A binder for this site on a Planctomycetia acylphosphatase has to match two kinds of surface at once: a glycine-rich loop that offers much backbone and few side chains, and an adjoining helix that displays a tyrosine among charged arginines.

The target sequence is: MQRQEVFFSGRVQGVGFRYTTRSIAARYAVTGYVENLPDGRVHMIAEGEPAEVKAFVRAVADEMQPNITDMKTDARAANGEFAGFTIRT

The starting design is an 89-residue minibinder: QNKKIEEFIELQKEDHTILLARYKEQGYSKEEQERELKKQAKKNSARFFKDLRAEAKKAGEKVKEKTAEEKEQEVDDLANVIVNYVMNQ

All structures and binding effects here are computed rather than measured, and they may be mistaken.

At the start, binder helix 1 sets F8 and L11 against target Y19, pairs E14 and D15 with target R18, and meets the loop through D15, I18, L19 and R22. Helix 2 brings Q40 to target V15 and gathers R47, F48 and D51 around target Y19. Each variant is made from and compared with the working design, the best so far, which is initially this one.

If R22->G + D51->E is introduced into the binder, binding is predicted to weaken greatly. Binder R22 hydrogen-bonds to the backbone of target Q13, whereas glycine makes no lasting contact and may also loosen helix 1. The longer E51 exchanges hydrogen bonds to target Y19 and S23 for packing on S23 and a salt bridge with target R27, and the binder shifts position.

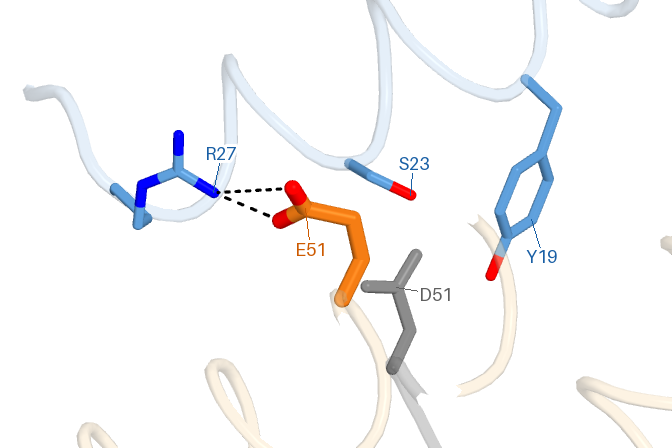
D51->E is shown with the old side chain in gray, the new one in orange, and target Y19, S23 and R27 in blue. Throughout, dashed lines are the polar contacts of just the one model drawn; some don't hold up in repeat predictions, and the text doesn't count them.

With R22->S + D51->E in place, the binder is expected to bind less well. Serine also gives up the bond to target Q13, and this time E51 only grazes target Y19 and S23. Polar contacts are lost from both helices, so the cost cannot be assigned to either change, and neither is kept.

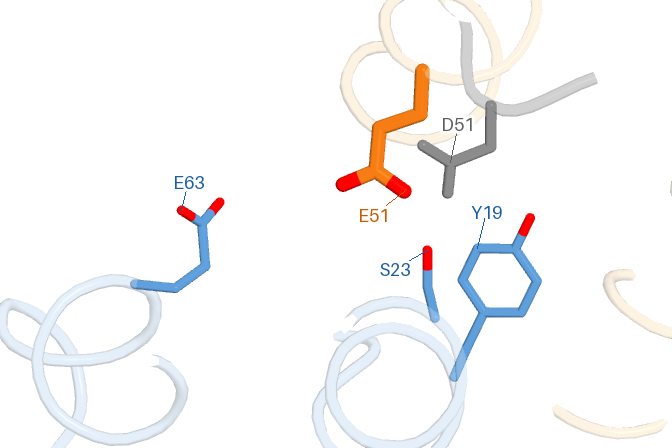
D51->E is shown with target Y19, S23 and E63.

The L19->N + Q40->L form is predicted to grip the target less tightly. In helix 1, L19 rests on target G14, while asparagine only brushes target R11, Q13 and G14. In helix 2, L40 still lies against target V15 but cannot reproduce the glutamine's hydrogen bond to its backbone. Either loss could matter, and the starting design stays.

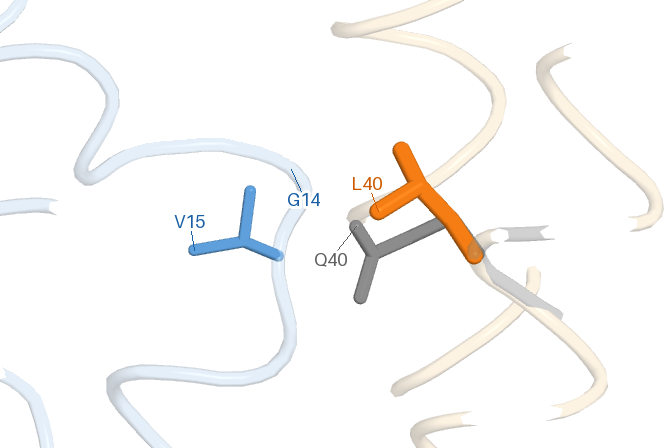
Q40->L is shown beside target G14 and V15.

If I18->Q is applied, modelled binding goes down. The isoleucine in helix 1 sits against target Q13, whereas glutamine makes only glancing contact with target Q13, G14 and N36. This suggests that nonpolar packing can serve better than an amide with no steady partner, even next to a polar target residue.

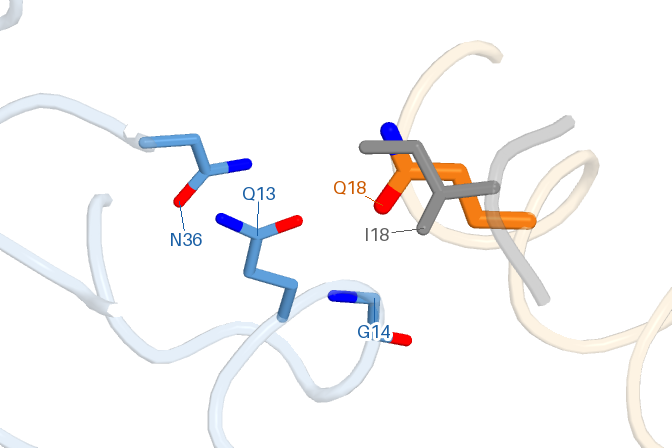
I18->Q is shown with target Q13, G14 and N36.

One would expect the D15->S + N44->S variant to bind much more weakly than the working design. Binder D15 lies against target G14, hydrogen-bonds to the backbone of G16 and forms a salt bridge with R18, while binder N44 only skims the loop. Removing the carboxylate is the likelier cause, but that change is not isolated, and the variant cannot be placed reliably enough to describe its contacts.

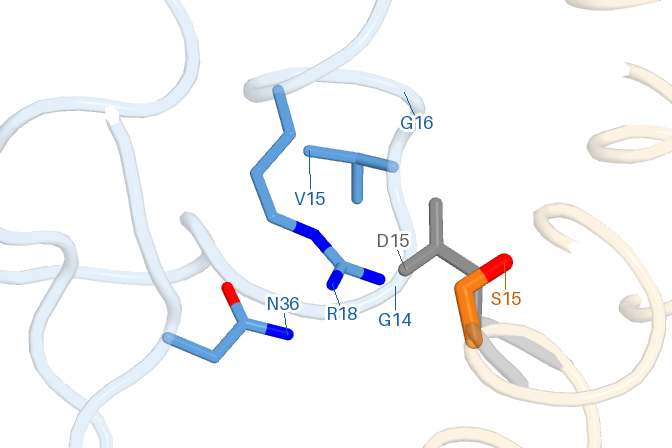
D15->S is shown with target G14, V15, G16, R18 and N36, with the variant laid onto the earlier design's pose.

If H16->F + Q40->L is introduced, binding is predicted to improve. Binder H16 has no stable contact, and phenylalanine reaches target G14 only lightly. L40 again keeps the packing against target V15 without the backbone hydrogen bond. A more nonpolar surface beside the loop may help, although the contacts do little to explain the gain or apportion it. Both changes enter the working design.

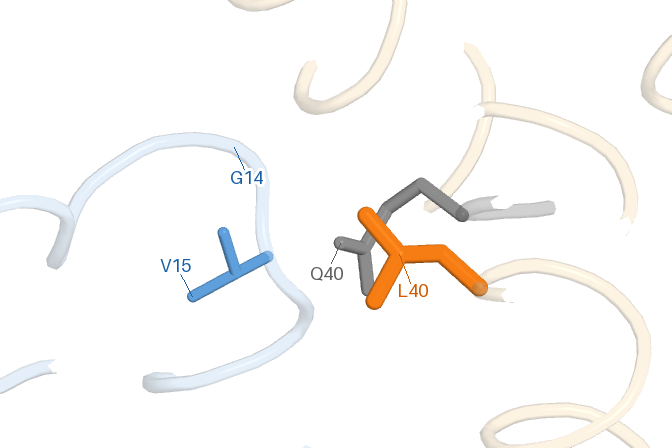
Q40->L is shown with target G14 and V15.

With L40->A + D51->Q in place, the binder is expected to bind worse. Alanine no longer reaches target V15, and Q51 trades hydrogen bonds to target Y19 and S23 for one to R27, while resting on S23. Elsewhere in helix 2, N44 and R47 gain contacts with target V15, and R47 meets target M64 but leaves Y19. The new contacts apparently do not repay the losses.

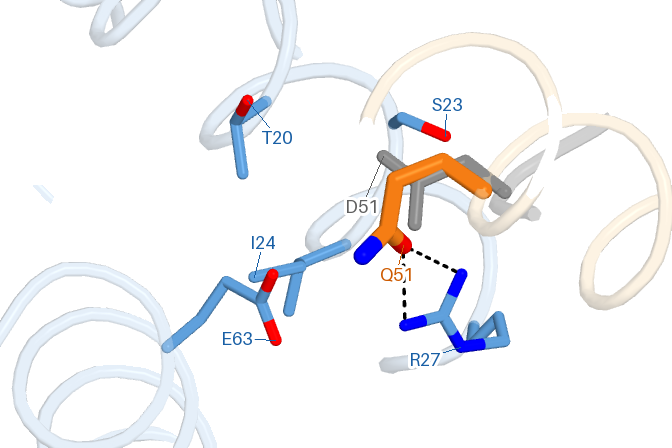
D51->Q is shown with target T20, S23, I24, R27 and E63, with the old binder laid onto the new pose.

The Q12->K + L40->V form is predicted to hold the target far less tightly. Binder Q12 has no steady partner and L40 lies against target V15, but the new residues cannot be assessed because the variant has no dependable placement. Lysine adds positive charge facing an arginine-rich site, and valine is shorter and less suited to a helix than leucine, so either could contribute.

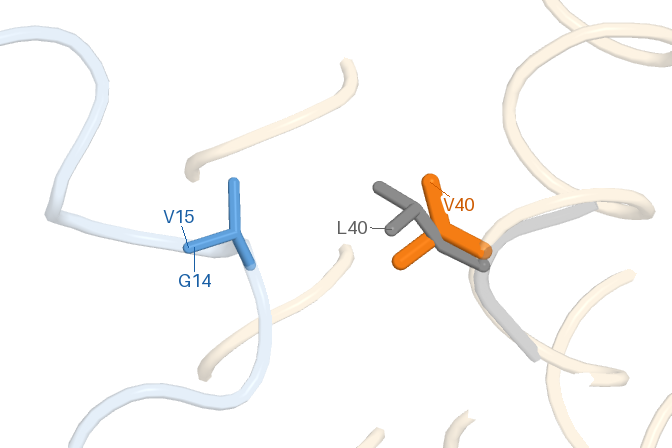
L40->V is shown with target G14 and V15, with the variant laid onto the earlier design's pose.

If F8->M + I18->L is applied, computed binding falls sharply. Methionine loses the contact that the F8 ring makes with target Y19, and L18 retains only a light touch on target Q13. Binder L40 also comes away from target V15. Both helix 1 changes preserve nonpolar character, which suggests that shape matters at one or both positions.

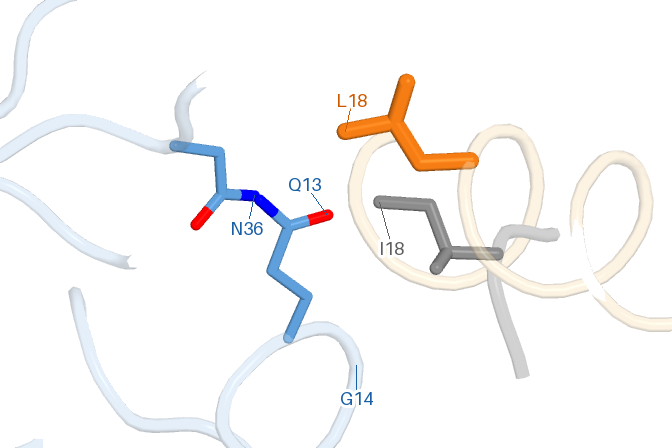
I18->L is shown beside target Q13, G14 and N36.

One would expect the R22->E + N44->S variant to bind more weakly than the working design. Binder R22, now only grazing target R11 and Q13, becomes a glutamate that forms a salt bridge with R11. However, S44 loses the asparagine's faint contact with the loop, binder L40 leaves target V15, and binder R47 leaves target T20. The new charge pair seems insufficient to offset the lost packing.

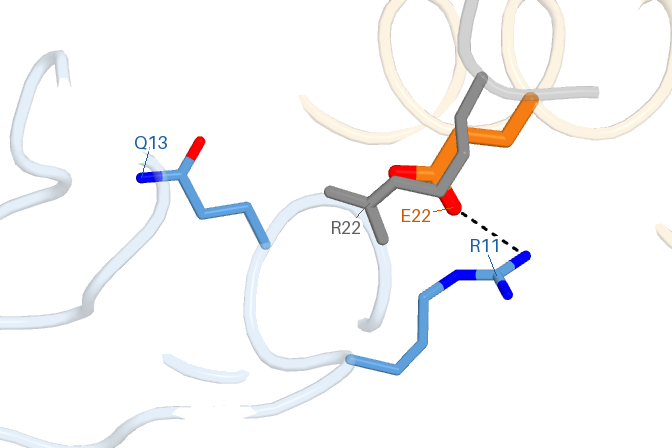
Binder R22->E is shown with target R11 and Q13.

If N44->L is introduced, binding is predicted to improve greatly. The asparagine in helix 2 only skims target V15 and G16, whereas leucine settles against G16. Glycine has no side chain, so leucine probably fills space over the backbone without burying an unpaired amide. Binder I18 also gains packing on target G14, and binder R47 a hydrogen bond to target S23. L44 joins the working design.

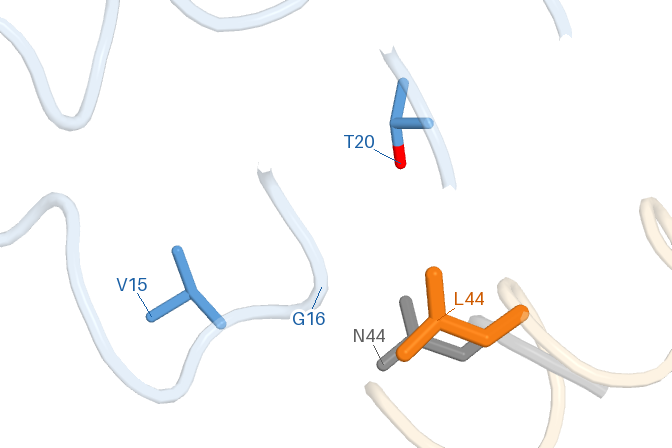
N44->L is shown with target V15, G16 and T20.

With L44->F in place, the binder is expected to bind far worse. The ring reaches target V15 as well as G16, but binder L19, L40 and R47 lose their packing on target G14, V15 and T20, respectively. Phenylalanine appears too bulky for this space, making its own contact at the expense of its neighbors, and leucine is retained.

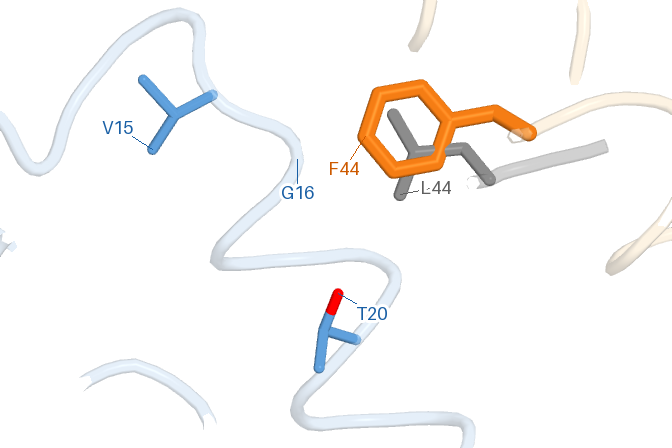
L44->F is shown beside target V15, G16 and T20.

The Q1->S + Q12->M form is predicted to grip the target more tightly. Position 1, at the binder's N-terminus, has no steady contact as either residue, and M12 in helix 1 brushes target G16 and Y19 just as the glutamine now does. The contacts therefore do not explain the gain. Methionine may suit the edge of the interface, but its effect is not isolated. Both changes are carried forward.

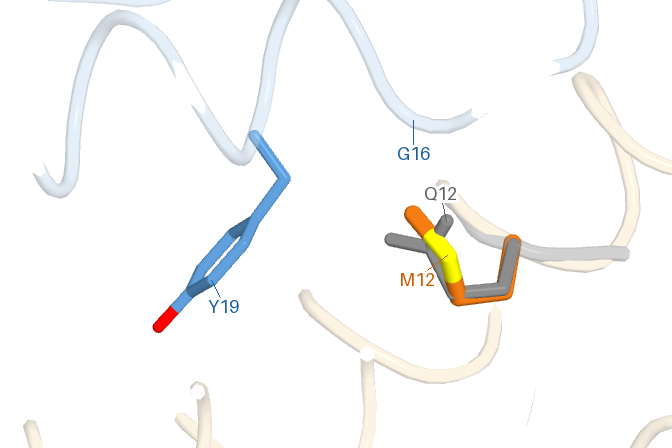
Q12->M is shown with target G16 and Y19.

If R47->M + D51->I is applied, modelled binding drops steeply. Binder R47 lies along target Y19, T20 and S23, hydrogen-bonds to S23 and pairs with E63, while binder D51 hydrogen-bonds to Y19 and S23. The replacements keep only packing on Y19. Although a positive charge near target R27 is removed, this part of the target seems to need polar partners on helix 2.

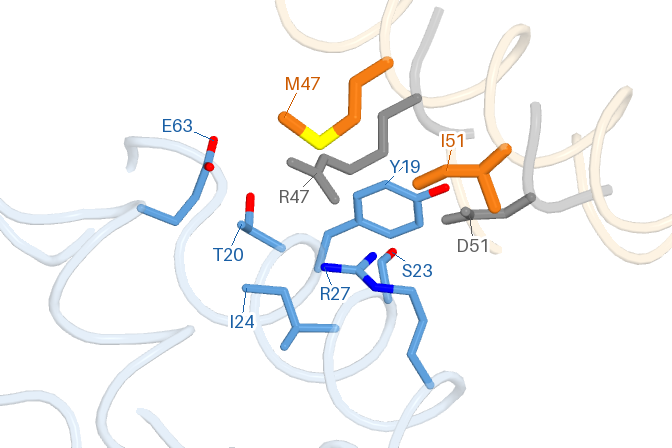
R47->M + D51->I is shown with target Y19, T20, S23, I24, R27 and E63.

One would expect the F16->K variant to bind much more weakly than the working design. Lysine loses only a light contact with target G14, but binder I18 and L19 also lift off G14, and binder D15 loses its hydrogen bond to the backbone of target G16. F16 may thus support the fit of helix 1 against the loop, or a positive charge here may disrupt it.

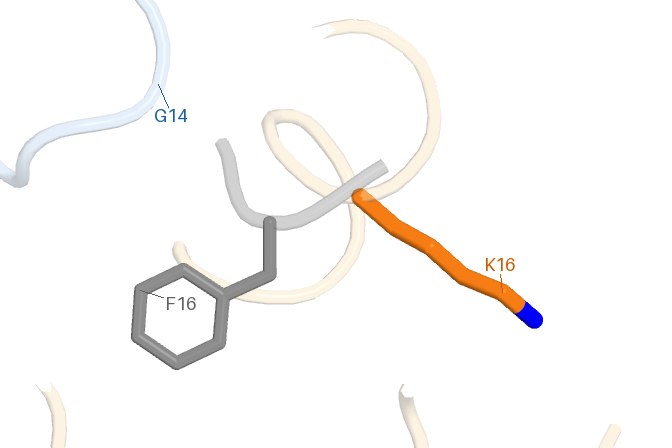
F16->K is shown beside target G14.

If L11->N is introduced, binding is predicted to weaken greatly. In helix 1, leucine spans target Y19 and I87, while asparagine keeps only I87. Binder M12 gains packing on Y19 and binder E14 a hydrogen bond to target N36, but binder L19 leaves target G14 and binder R22 approaches the like-charged target R11. The tyrosine and isoleucine evidently favor a nonpolar partner over an amide.

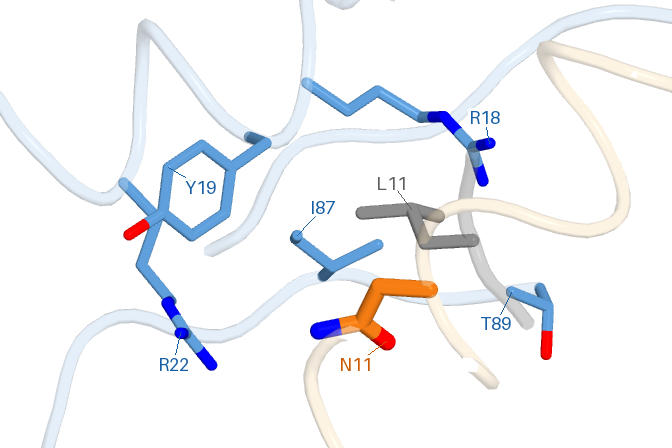
L11->N is shown with target R18, Y19, R22, I87 and T89.

With L11->N + L44->T in place, the binder is expected to bind far worse. N11 again loses target Y19 and merely grazes target R22 and I87. The smaller, more polar T44 scarcely reaches target G16, and binder R47 loses its hydrogen bond to target S23. Since L11->N is very costly alone, the share due to threonine is uncertain. Both leucines stay.

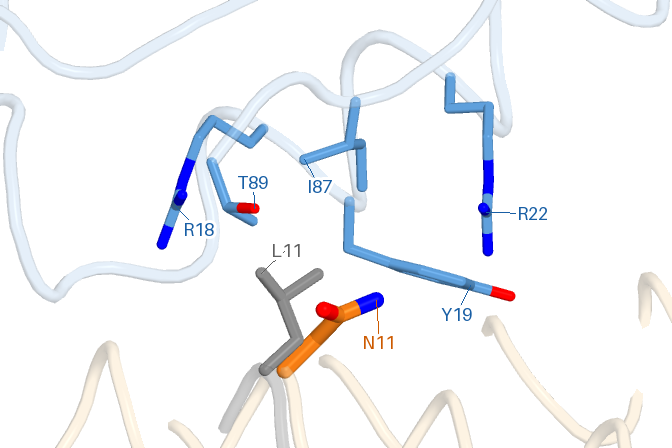
L11->N is shown beside target R18, Y19, R22, I87 and T89.

The best design overall carries Q1->S + Q12->M + H16->F + Q40->L + N44->L. It is predicted to bind far better than the starting design, and its interface is modelled with confidence.

Its sequence is: SNKKIEEFIELMKEDFTILLARYKEQGYSKEEQERELKKLAKKLSARFFKDLRAEAKKAGEKVKEKTAEEKEQEVDDLANVIVNYVMNQ

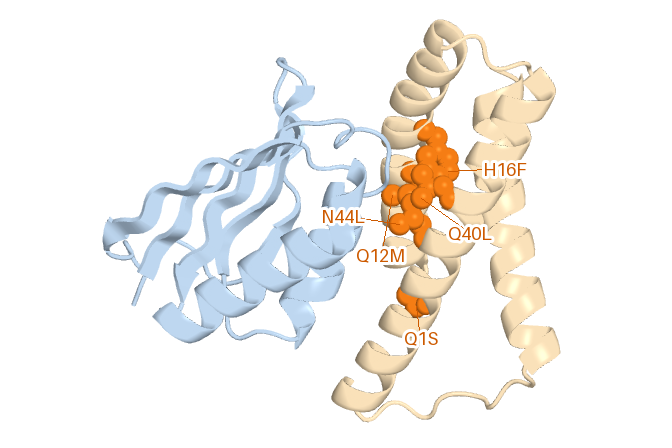
The whole final complex is shown with the target in pale blue, the binder in pale orange, and side chains that differ from the start as orange spheres.

The predictions favor a binder that covers the target's glycine-rich loop with closely fitting nonpolar side chains. The clearest case is binder L44 over target G16, which far outperforms both asparagine and phenylalanine. Single changes also support I18 over glutamine against the loop, F16 over lysine beside it, and L11 over asparagine against target Y19 and I87. Binder F8 on target Y19, L19 on G14 and L40 on V15 extend this packing, though their evidence, like that for S1 and M12, comes only from paired changes.

They also favor keeping the polar anchors, again on the evidence of paired changes: binder D15 at the loop backbone and target R18, binder R22 at the backbone of target Q13, and binder R47 and D51 at the patch formed by target Y19, S23 and E63. Binder E14 and F48 contact target R18 and Y19, respectively, but are untested. The changes to avoid are those that put polar groups at packing positions, strip the anchors of their polar groups, or add a ring or salt bridge at the cost of the surrounding fit.